Interviewer: The target is a RpiB/LacA/LacB family sugar-phosphate isomerase from an unclassified Spiroplasma.

Target sequence: MKIAIGALNVSKEYYEELVKFIEKELKLTVSSKFVDENIVKVNKKINSLLENKFVDLAVMIEPFGIASFMIGSKNKNVICAPACDELTAKMTKRHNNSNLLIIASAITGLEMAKQISKNFLTTPYDGGRHQVRVDMLKSLLEGE

Starting minibinder: NEMARTMAEELIIALEAGSNLGNQIIQRGKSYFASDPKGLEIVEKLAKAKNPEEVRKILEEFQ

Backbone model:
């Protein structure tokens, strides 16, 4: 599984902590990493990697999460996870077809972003919607 | 500051697309700047902007 992660410069520290979590705790390899000041440029790079199937999944980190959602939604090969949704709605409504996770770093705390990223990245790509729901339920039960 | 600039740039993108998602940008900005009176002043000006040019003028005012 190949992963890309992009971020805006203003979210760089948040991005670095999340990349560290993904590589060290989840033991996943991030094959493509981009940090840029230009929100359109970084999203176009991420969308291109997904469209051309150079990566299987991507995470985009930026303060408000809206422009990245709009840019990704214009691309038919990019299926955005609704990162702008509240966590509870995301945990209960998430579809397993999504290949781009957008994290609003000004709104979502880093520890919550780690949990969201774990669920997104460790969901079986070909496992279907039932496996996603089982994994989300296990995560909630383990947080008891 | 960088967060206000980023907020304004996202709002420009929403306005150019004719999208009502600009309202969500404003709501998130209000939440982020809730304890920052100078930031809230910028957010309130951005909330009144009707087009990308008005947003750009507000950006120039705040350096």
């Amino acid at each position: 599984m190949k992963i890309a992660i992009g971020a805006l410069n203003v979210s760089k520290e948040y991005y670095e902590e999340l990349v560290k979590f993904i590589e060290k705790e989840l033991k996943l390899t991030v094959s493509s990493k981009f940090v840029d000041e230009n929100i359109v440029k970084v999203n176009k790079k991420i969308n291109s990697l997904l469209e051309n199937k150079f990566v299987d999944l991507a995470v985009m980190i930026e303060p408000f999460g809206i422009a990245s959602f709009m840019i990704g939604s214009k691309n038919k090969n990019v299926i955005c996870a609704p990162a702008c949704d509240e966590l509870t709605a995301k945990m209960t409504k998430r579809h397993n077809n999504s290949n781009l996770l957008i994290i609003a770093s000004a709104i979502t705390g880093l520890e919550m972003a780690k949990q969201i990223s774990k669920n997104f990245l460790t969901t079986p790509y070909d496992g279907g919607r039932h496996q996603v729901r089982v994994d989300m339920l296990k995560s909630l039960l383990e947080g008891e | 500051n960088e967060m206000a600039r980023t907020m304004a740039e996202e709002l420009i993108i929403a306005l150019e697309a004719g999208s009502n998602l600009g309202n969500q940008i404003i709501q998130r900005g209000k939440s982020y700047f809730a304890s920052d009176p100078k930031g809230l002043e910028i957010v309130e000006k951005l909330a009144k902007a009707k087009n990308p040019e008005e947003v750009r003028k507000i950006l120039e005012e705040f350096q």

Designer: All structures and binding outcomes here are computed predictions, with nothing measured experimentally.

Interviewer: Should I worry that p.Met3Leu, p.Ala17Ile and p.Ile25Met in the binder might wreck binding?

Designer: Yes, predicted binding is far worse. In the parent, our best design so far, Met3 in the first helix rests on target Pro63 and Ala106, and Ala17 grazes target Met70. Ile25, in the second helix, meets target Ile66. The mutant has no reliable placement, so the cause is unclear.

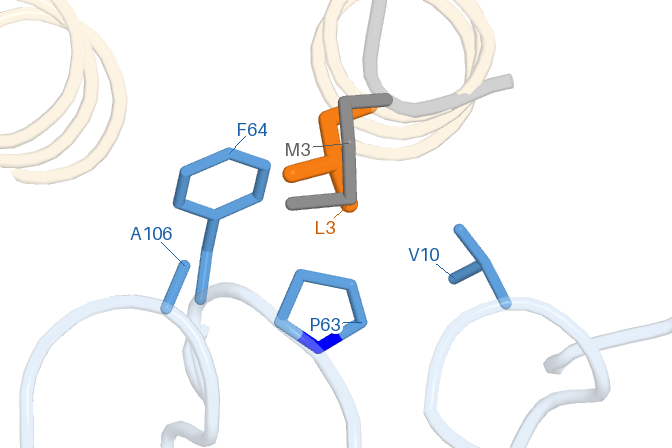
The p.Met3Leu site near target Pro63 and Ala106, with old side chains gray, new ones orange and target residues blue. Dashes in these pictures mark polar contacts in a single prediction; the text counts only contacts that most of the models share.

Interviewer: Should a mutant with p.Glu10Gln, p.Ala14Gly and p.Gln24Glu bind worse than the parent?

Designer: Yes, much worse, with no dependable predicted pose. Binder Glu10 normally hydrogen-bonds to the backbone of target Ile66 and Ala67, and neutral glutamine may do that less well. Glycine also removes Ala14's contact with target Met70, while Glu24 puts charge where Gln24 touches the target's hydrophobic Ile66.

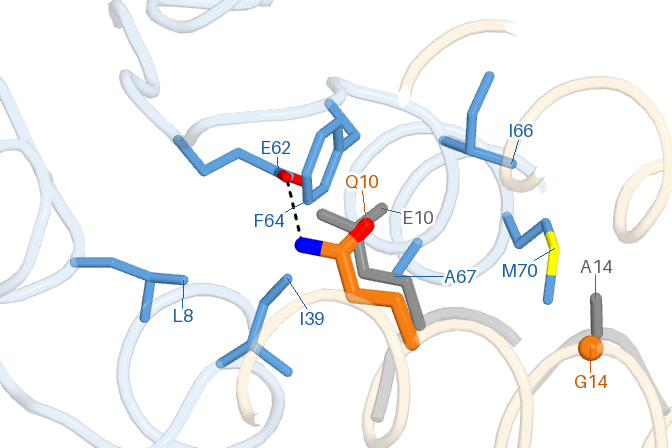
The p.Glu10Gln and p.Ala14Gly sites with target Ile66, Ala67 and Met70.

Interviewer: What is expected from p.Glu10Phe, p.Ala14Trp and p.Ser19Asp?

Designer: Severely impaired binding, without a trustworthy pose. Phenylalanine cannot make Glu10's hydrogen bonds. Binder Ala14 and the loop residue Ser19 both touch target Met70, where added bulk or charge may fit poorly.

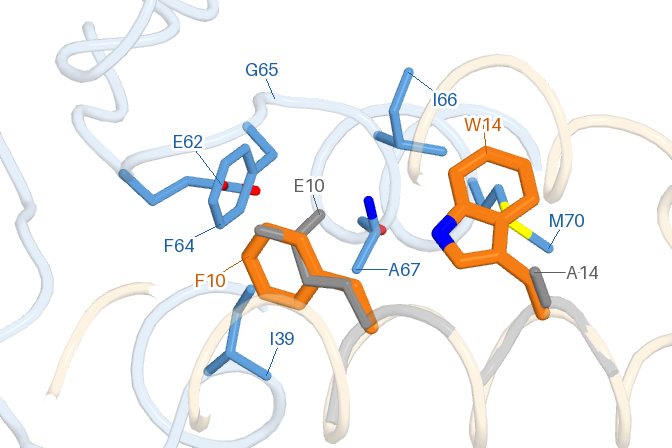
The p.Glu10Phe and p.Ala14Trp sites, laid onto the parent's pose, near target Phe64, Ala67 and Met70.

Interviewer: Could p.Glu10Arg with p.Arg28Leu hurt?

Designer: Yes, predicted binding falls sharply, and the binder sits differently. Arg10 now hydrogen-bonds to the backbone of target Ser73, Asn75 and Val78. Binder Arg28 had bonded to the target's Phe64 backbone and touched Ile107; Leu28 instead meets target Ile66, Phe69 and Pro82. I infer that the original bonds help fix the orientation.

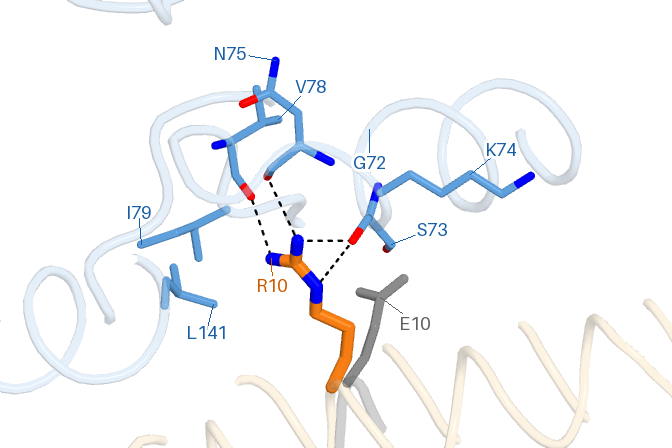
The p.Glu10Arg site near target Ser73, Asn75 and Val78, with the parent laid onto the new pose.

Interviewer: Would p.Thr6Trp, p.Met7Gly and p.Arg28Ile fall behind the parent?

Designer: Yes, far behind in predicted binding, with placement uncertain. All three original residues touch target Phe64. Tryptophan may crowd it, glycine offers no side chain, and isoleucine cannot replace Arg28's hydrogen bond.

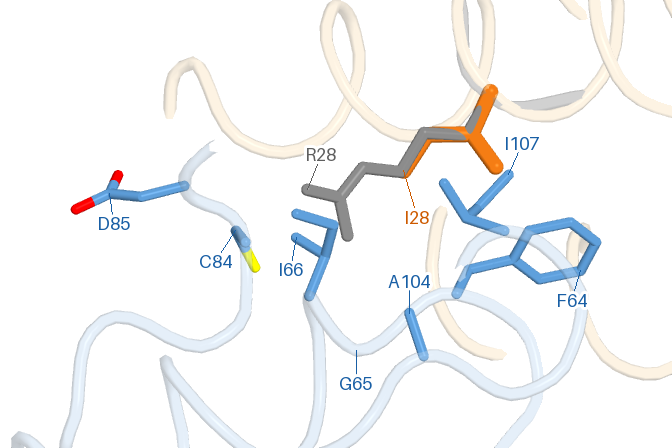
The p.Arg28Ile site, laid onto the parent's pose, near target Phe64 and Ile107.

Interviewer: Give me the outlook for p.Glu2Asp, p.Ala14Lys and p.Arg28Gln.

Designer: Binding is likely much weaker, and no convincing pose emerges. Shorter side chains may miss Glu2's contact with target Val10 and Arg28's bond to target Phe64. Lysine also brings charge beside target Met70.

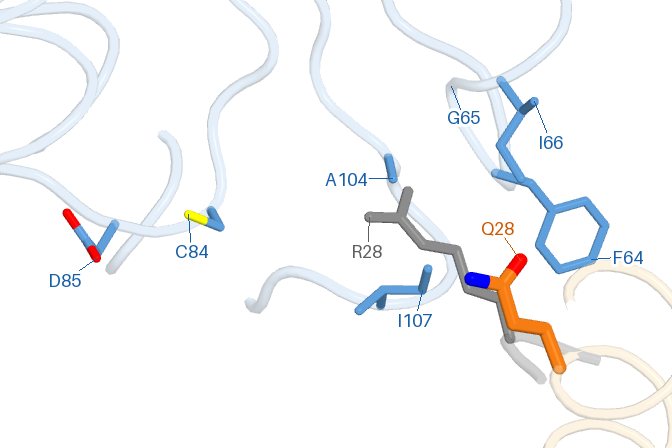
The p.Arg28Gln site with target Phe64 and Ile107.

Interviewer: Are p.Glu2Gln, p.Met7Phe and p.Glu10Val cause for concern?

Designer: Yes, the prediction is far poorer, with no secure docking. Valine cannot supply Glu10's hydrogen bonds, and a rigid ring replacing Met7 might crowd target Phe64. Gln2's effect beside target Val10 cannot be separated out.

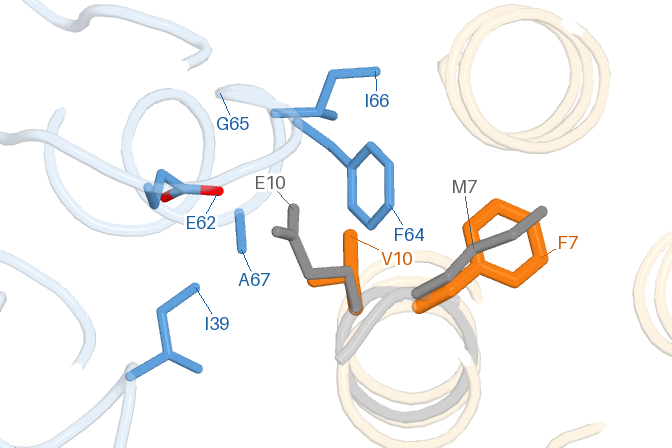
The p.Glu10Val and p.Met7Phe sites with target Ile39, Phe64 and Ala67.

Interviewer: Should p.Met3Glu with p.Ile13Ala bind less well than the parent?

Designer: Yes, far less well by prediction, and the pose is unresolved. Glutamate brings charge to Met3's nonpolar contact with target Pro63 and Ala106, while alanine shortens Ile13's reach toward target Ala67. Hydrophobic contact seems to matter even with Glu10 and Arg28 intact.

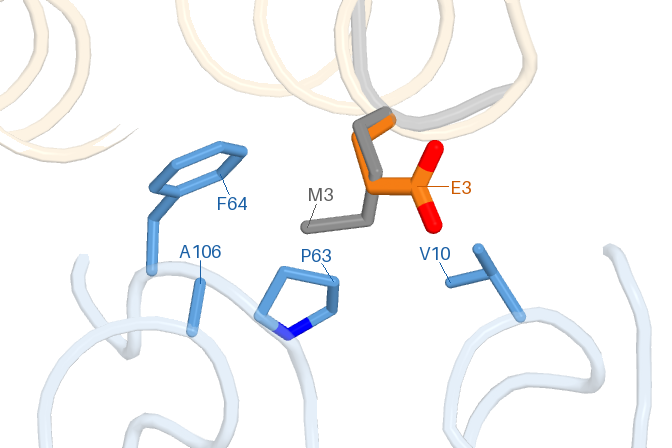
The p.Met3Glu site, laid onto the parent's pose, near target Pro63 and Ala106.

Interviewer: What is the forecast for p.Glu10Met, p.Leu21Ile and p.Arg28Met?

Designer: A large loss of binding, with no credible pose. The methionines keep long side chains but forfeit both sets of bonds to the target backbone. Isoleucine also reshapes Leu21, which lies against target Phe69 and Met70.

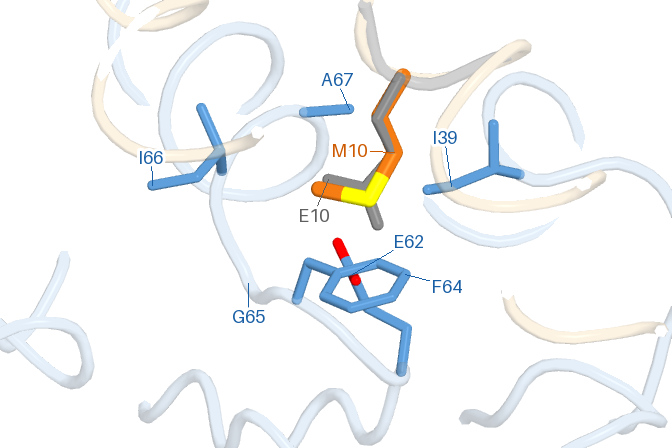
The p.Glu10Met site, laid onto the parent's pose, near target Ile66 and Ala67.

Interviewer: Might p.Glu10Trp, p.Leu21Val and p.Ile25Ala damage binding?

Designer: Yes, badly, according to the prediction, which leaves the pose in doubt. Tryptophan replaces Glu10's hydrogen-bond acceptors with bulk, and the smaller residues probably cover less of target Ile66, Phe69 and Met70.

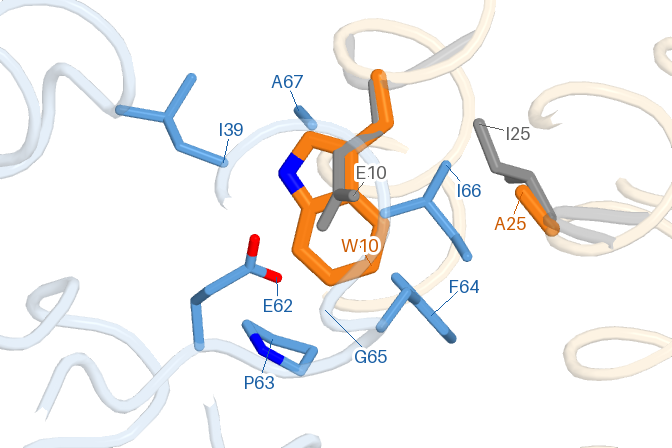
The p.Glu10Trp and p.Ile25Ala sites, laid onto the parent's pose, near target Phe64, Ile66 and Ala67.

Interviewer: Would p.Met3Gly, p.Ile13Lys and p.Gln24His do worse than the parent?

Designer: Yes, predicted binding is far weaker and the arrangement unreliable. Glycine gives up Met3's packing, lysine puts charge near target Ala67, and histidine alters the contact with target Ile66. Any could contribute.

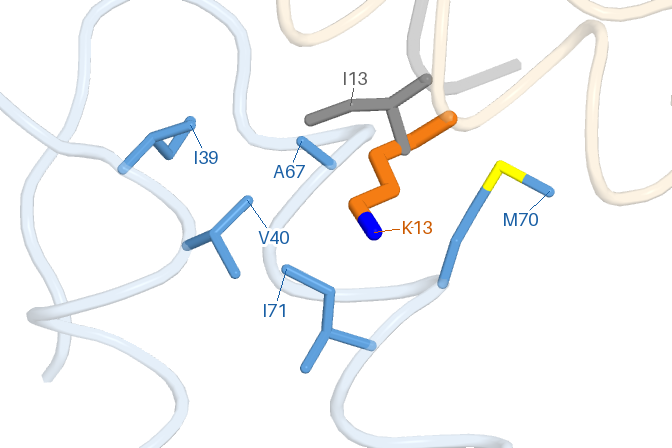
The p.Ile13Lys site with target Val40, Ala67 and Met70.

Interviewer: What outcome is expected for p.Glu10His and p.Ile13Trp?

Designer: Impaired binding, though less drastically. Trp13 keeps Ile13's contact with target Ala67 and adds Val40, Met70 and Ile71. His10 still touches target Ile39 and Ala67, but loses Phe64 and both backbone bonds. The extra packing apparently fails to compensate.

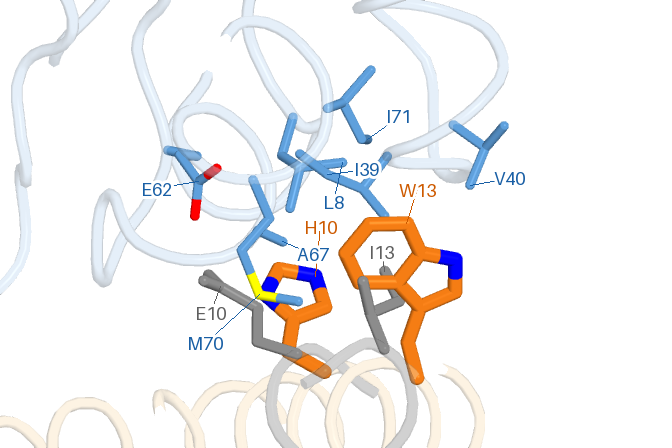
The p.Glu10His and p.Ile13Trp sites with target Ile39, Val40, Ala67, Met70 and Ile71.

Interviewer: Should p.Glu10Gln with p.Ile13Gln worry me?

Designer: Yes, binding is predicted to worsen greatly. Gln10 replaces a like-charge approach to target Glu62 with a hydrogen bond and keeps the bond to target Ala67, but loses that to Ile66. Gln13 only brushes the hydrophobic surface Ile13 rested on. Binder Leu21 gains target Ile66, yet the losses seem to outweigh the gains.

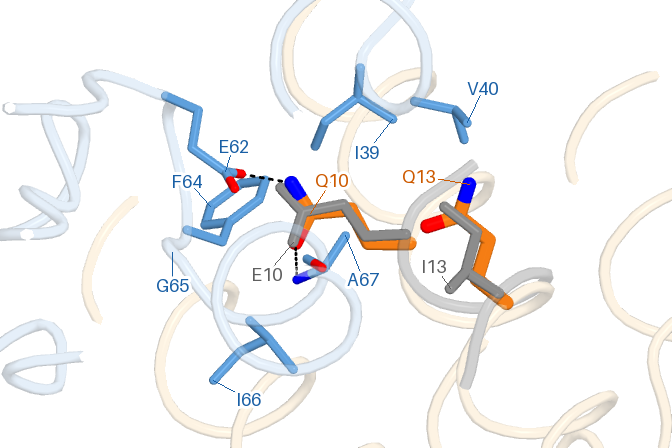
The p.Glu10Gln and p.Ile13Gln sites with target Glu62, Ile66 and Ala67.

Interviewer: Should p.Thr6Val with p.Met7Leu bind worse than the parent?

Designer: No, it is predicted to bind better and becomes the new parent. Val6 keeps Thr6's contacts with target Pro63 and Phe64, Leu7 stays on Phe64, and binder Tyr32 now reaches that ring too. Trading threonine's hydroxyl for a methyl plausibly suits this nonpolar patch, though neither substitution is assessed alone.

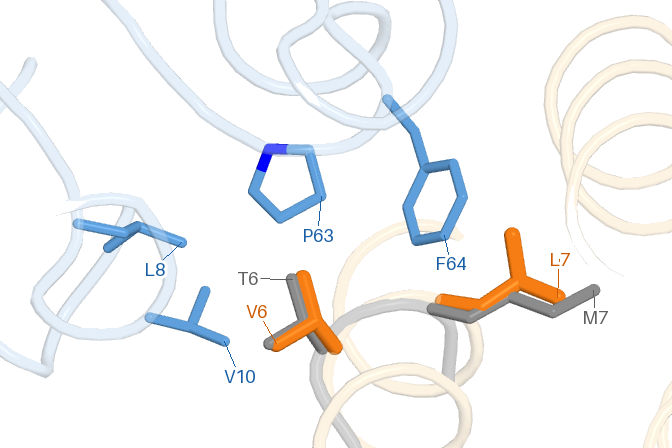
The p.Thr6Val and p.Met7Leu sites with target Pro63 and Phe64.

Interviewer: What is expected from adding p.Met3Ile, p.Ile25Leu and p.Ser31Gln?

Designer: Likely improved binding, so these carry forward too. Ile3 keeps Met3's current contacts, target Val10 and Pro63, and adds Phe64. Leu25 retains target Ile66 and also reaches Phe64. Gln31 touches target Ile107, whereas serine had no consistent partner. Binder Val6 and Tyr32 lose Phe64, so the gain may reflect better-distributed packing.

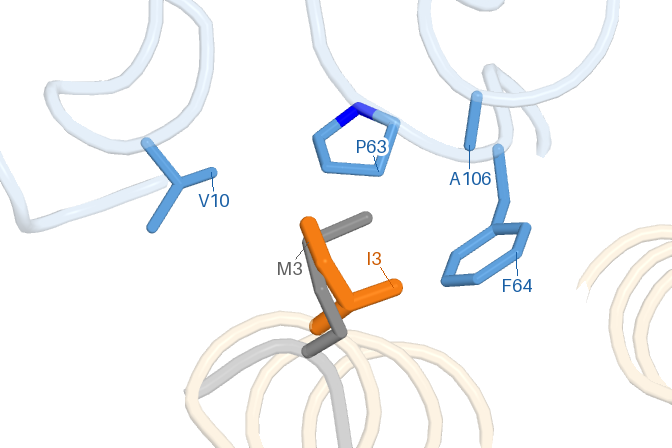
The p.Met3Ile site with target Val10, Pro63 and Phe64.

Interviewer: Could p.Ile3Trp, p.Val6Tyr and p.Arg28Phe undermine that parent?

Designer: Yes, predicted binding is far worse, with no settled pose. Large rings may not fit where Ile3 and Val6 nestle against target Val10 and Pro63, and phenylalanine cannot make Arg28's backbone bond.

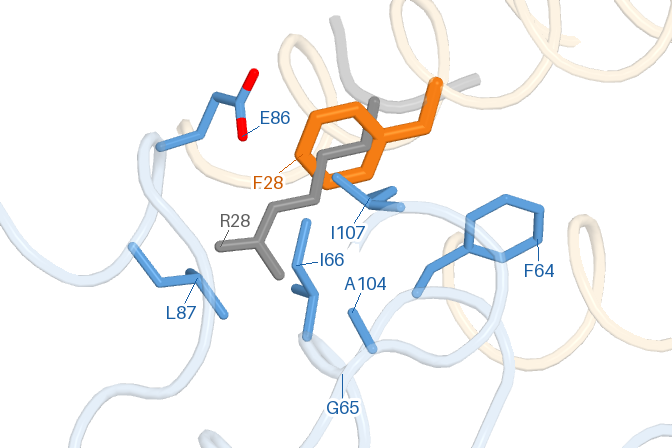
The p.Arg28Phe site with target Phe64, Ile66 and Ile107.

Interviewer: Which design is best overall?

Designer: The one carrying p.Met3Ile, p.Thr6Val, p.Met7Leu, p.Ile25Leu and p.Ser31Gln. It is predicted to bind far better than the start, with a confidently modelled interface.

Final sequence: NEIARVLAEELIIALEAGSNLGNQLIQRGKQYFASDPKGLEIVEKLAKAKNPEEVRKILEEFQ

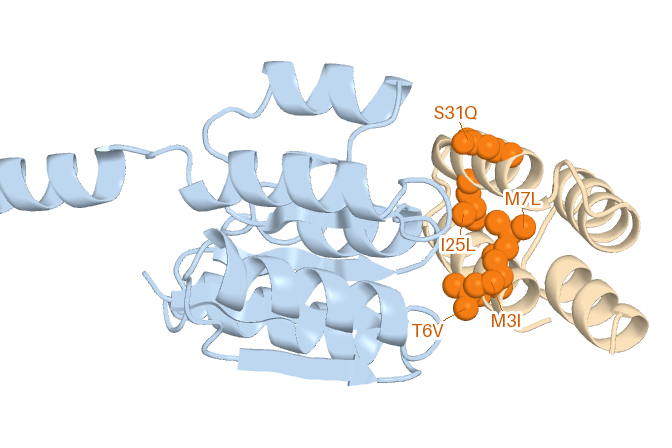
The final complex, with the target pale blue, the binder pale orange and changed side chains as orange spheres.

Interviewer: What does this target want from a binder?

Designer: The predictions favor medium-sized aliphatic residues at binder positions 3, 6, 7 and 25, covering target Val10, Pro63, Phe64 and Ile66, with Gln31 reaching target Ile107. They favor keeping Ile13 against target Ala67, and small Ala14 and hydrophobic Leu21 against target Met70.

Binder Glu10 and Arg28 appear to anchor this packing through bonds to the target backbone. Every mutant replacing either fares worse, despite Glu10's closeness to target Glu62. Substitutions always come in groups, so individual roles remain inferences, but the predictions argue against losing those anchors, stripping contacts to glycine, adding charge on the nonpolar patches or crowding target Phe64 with large rings.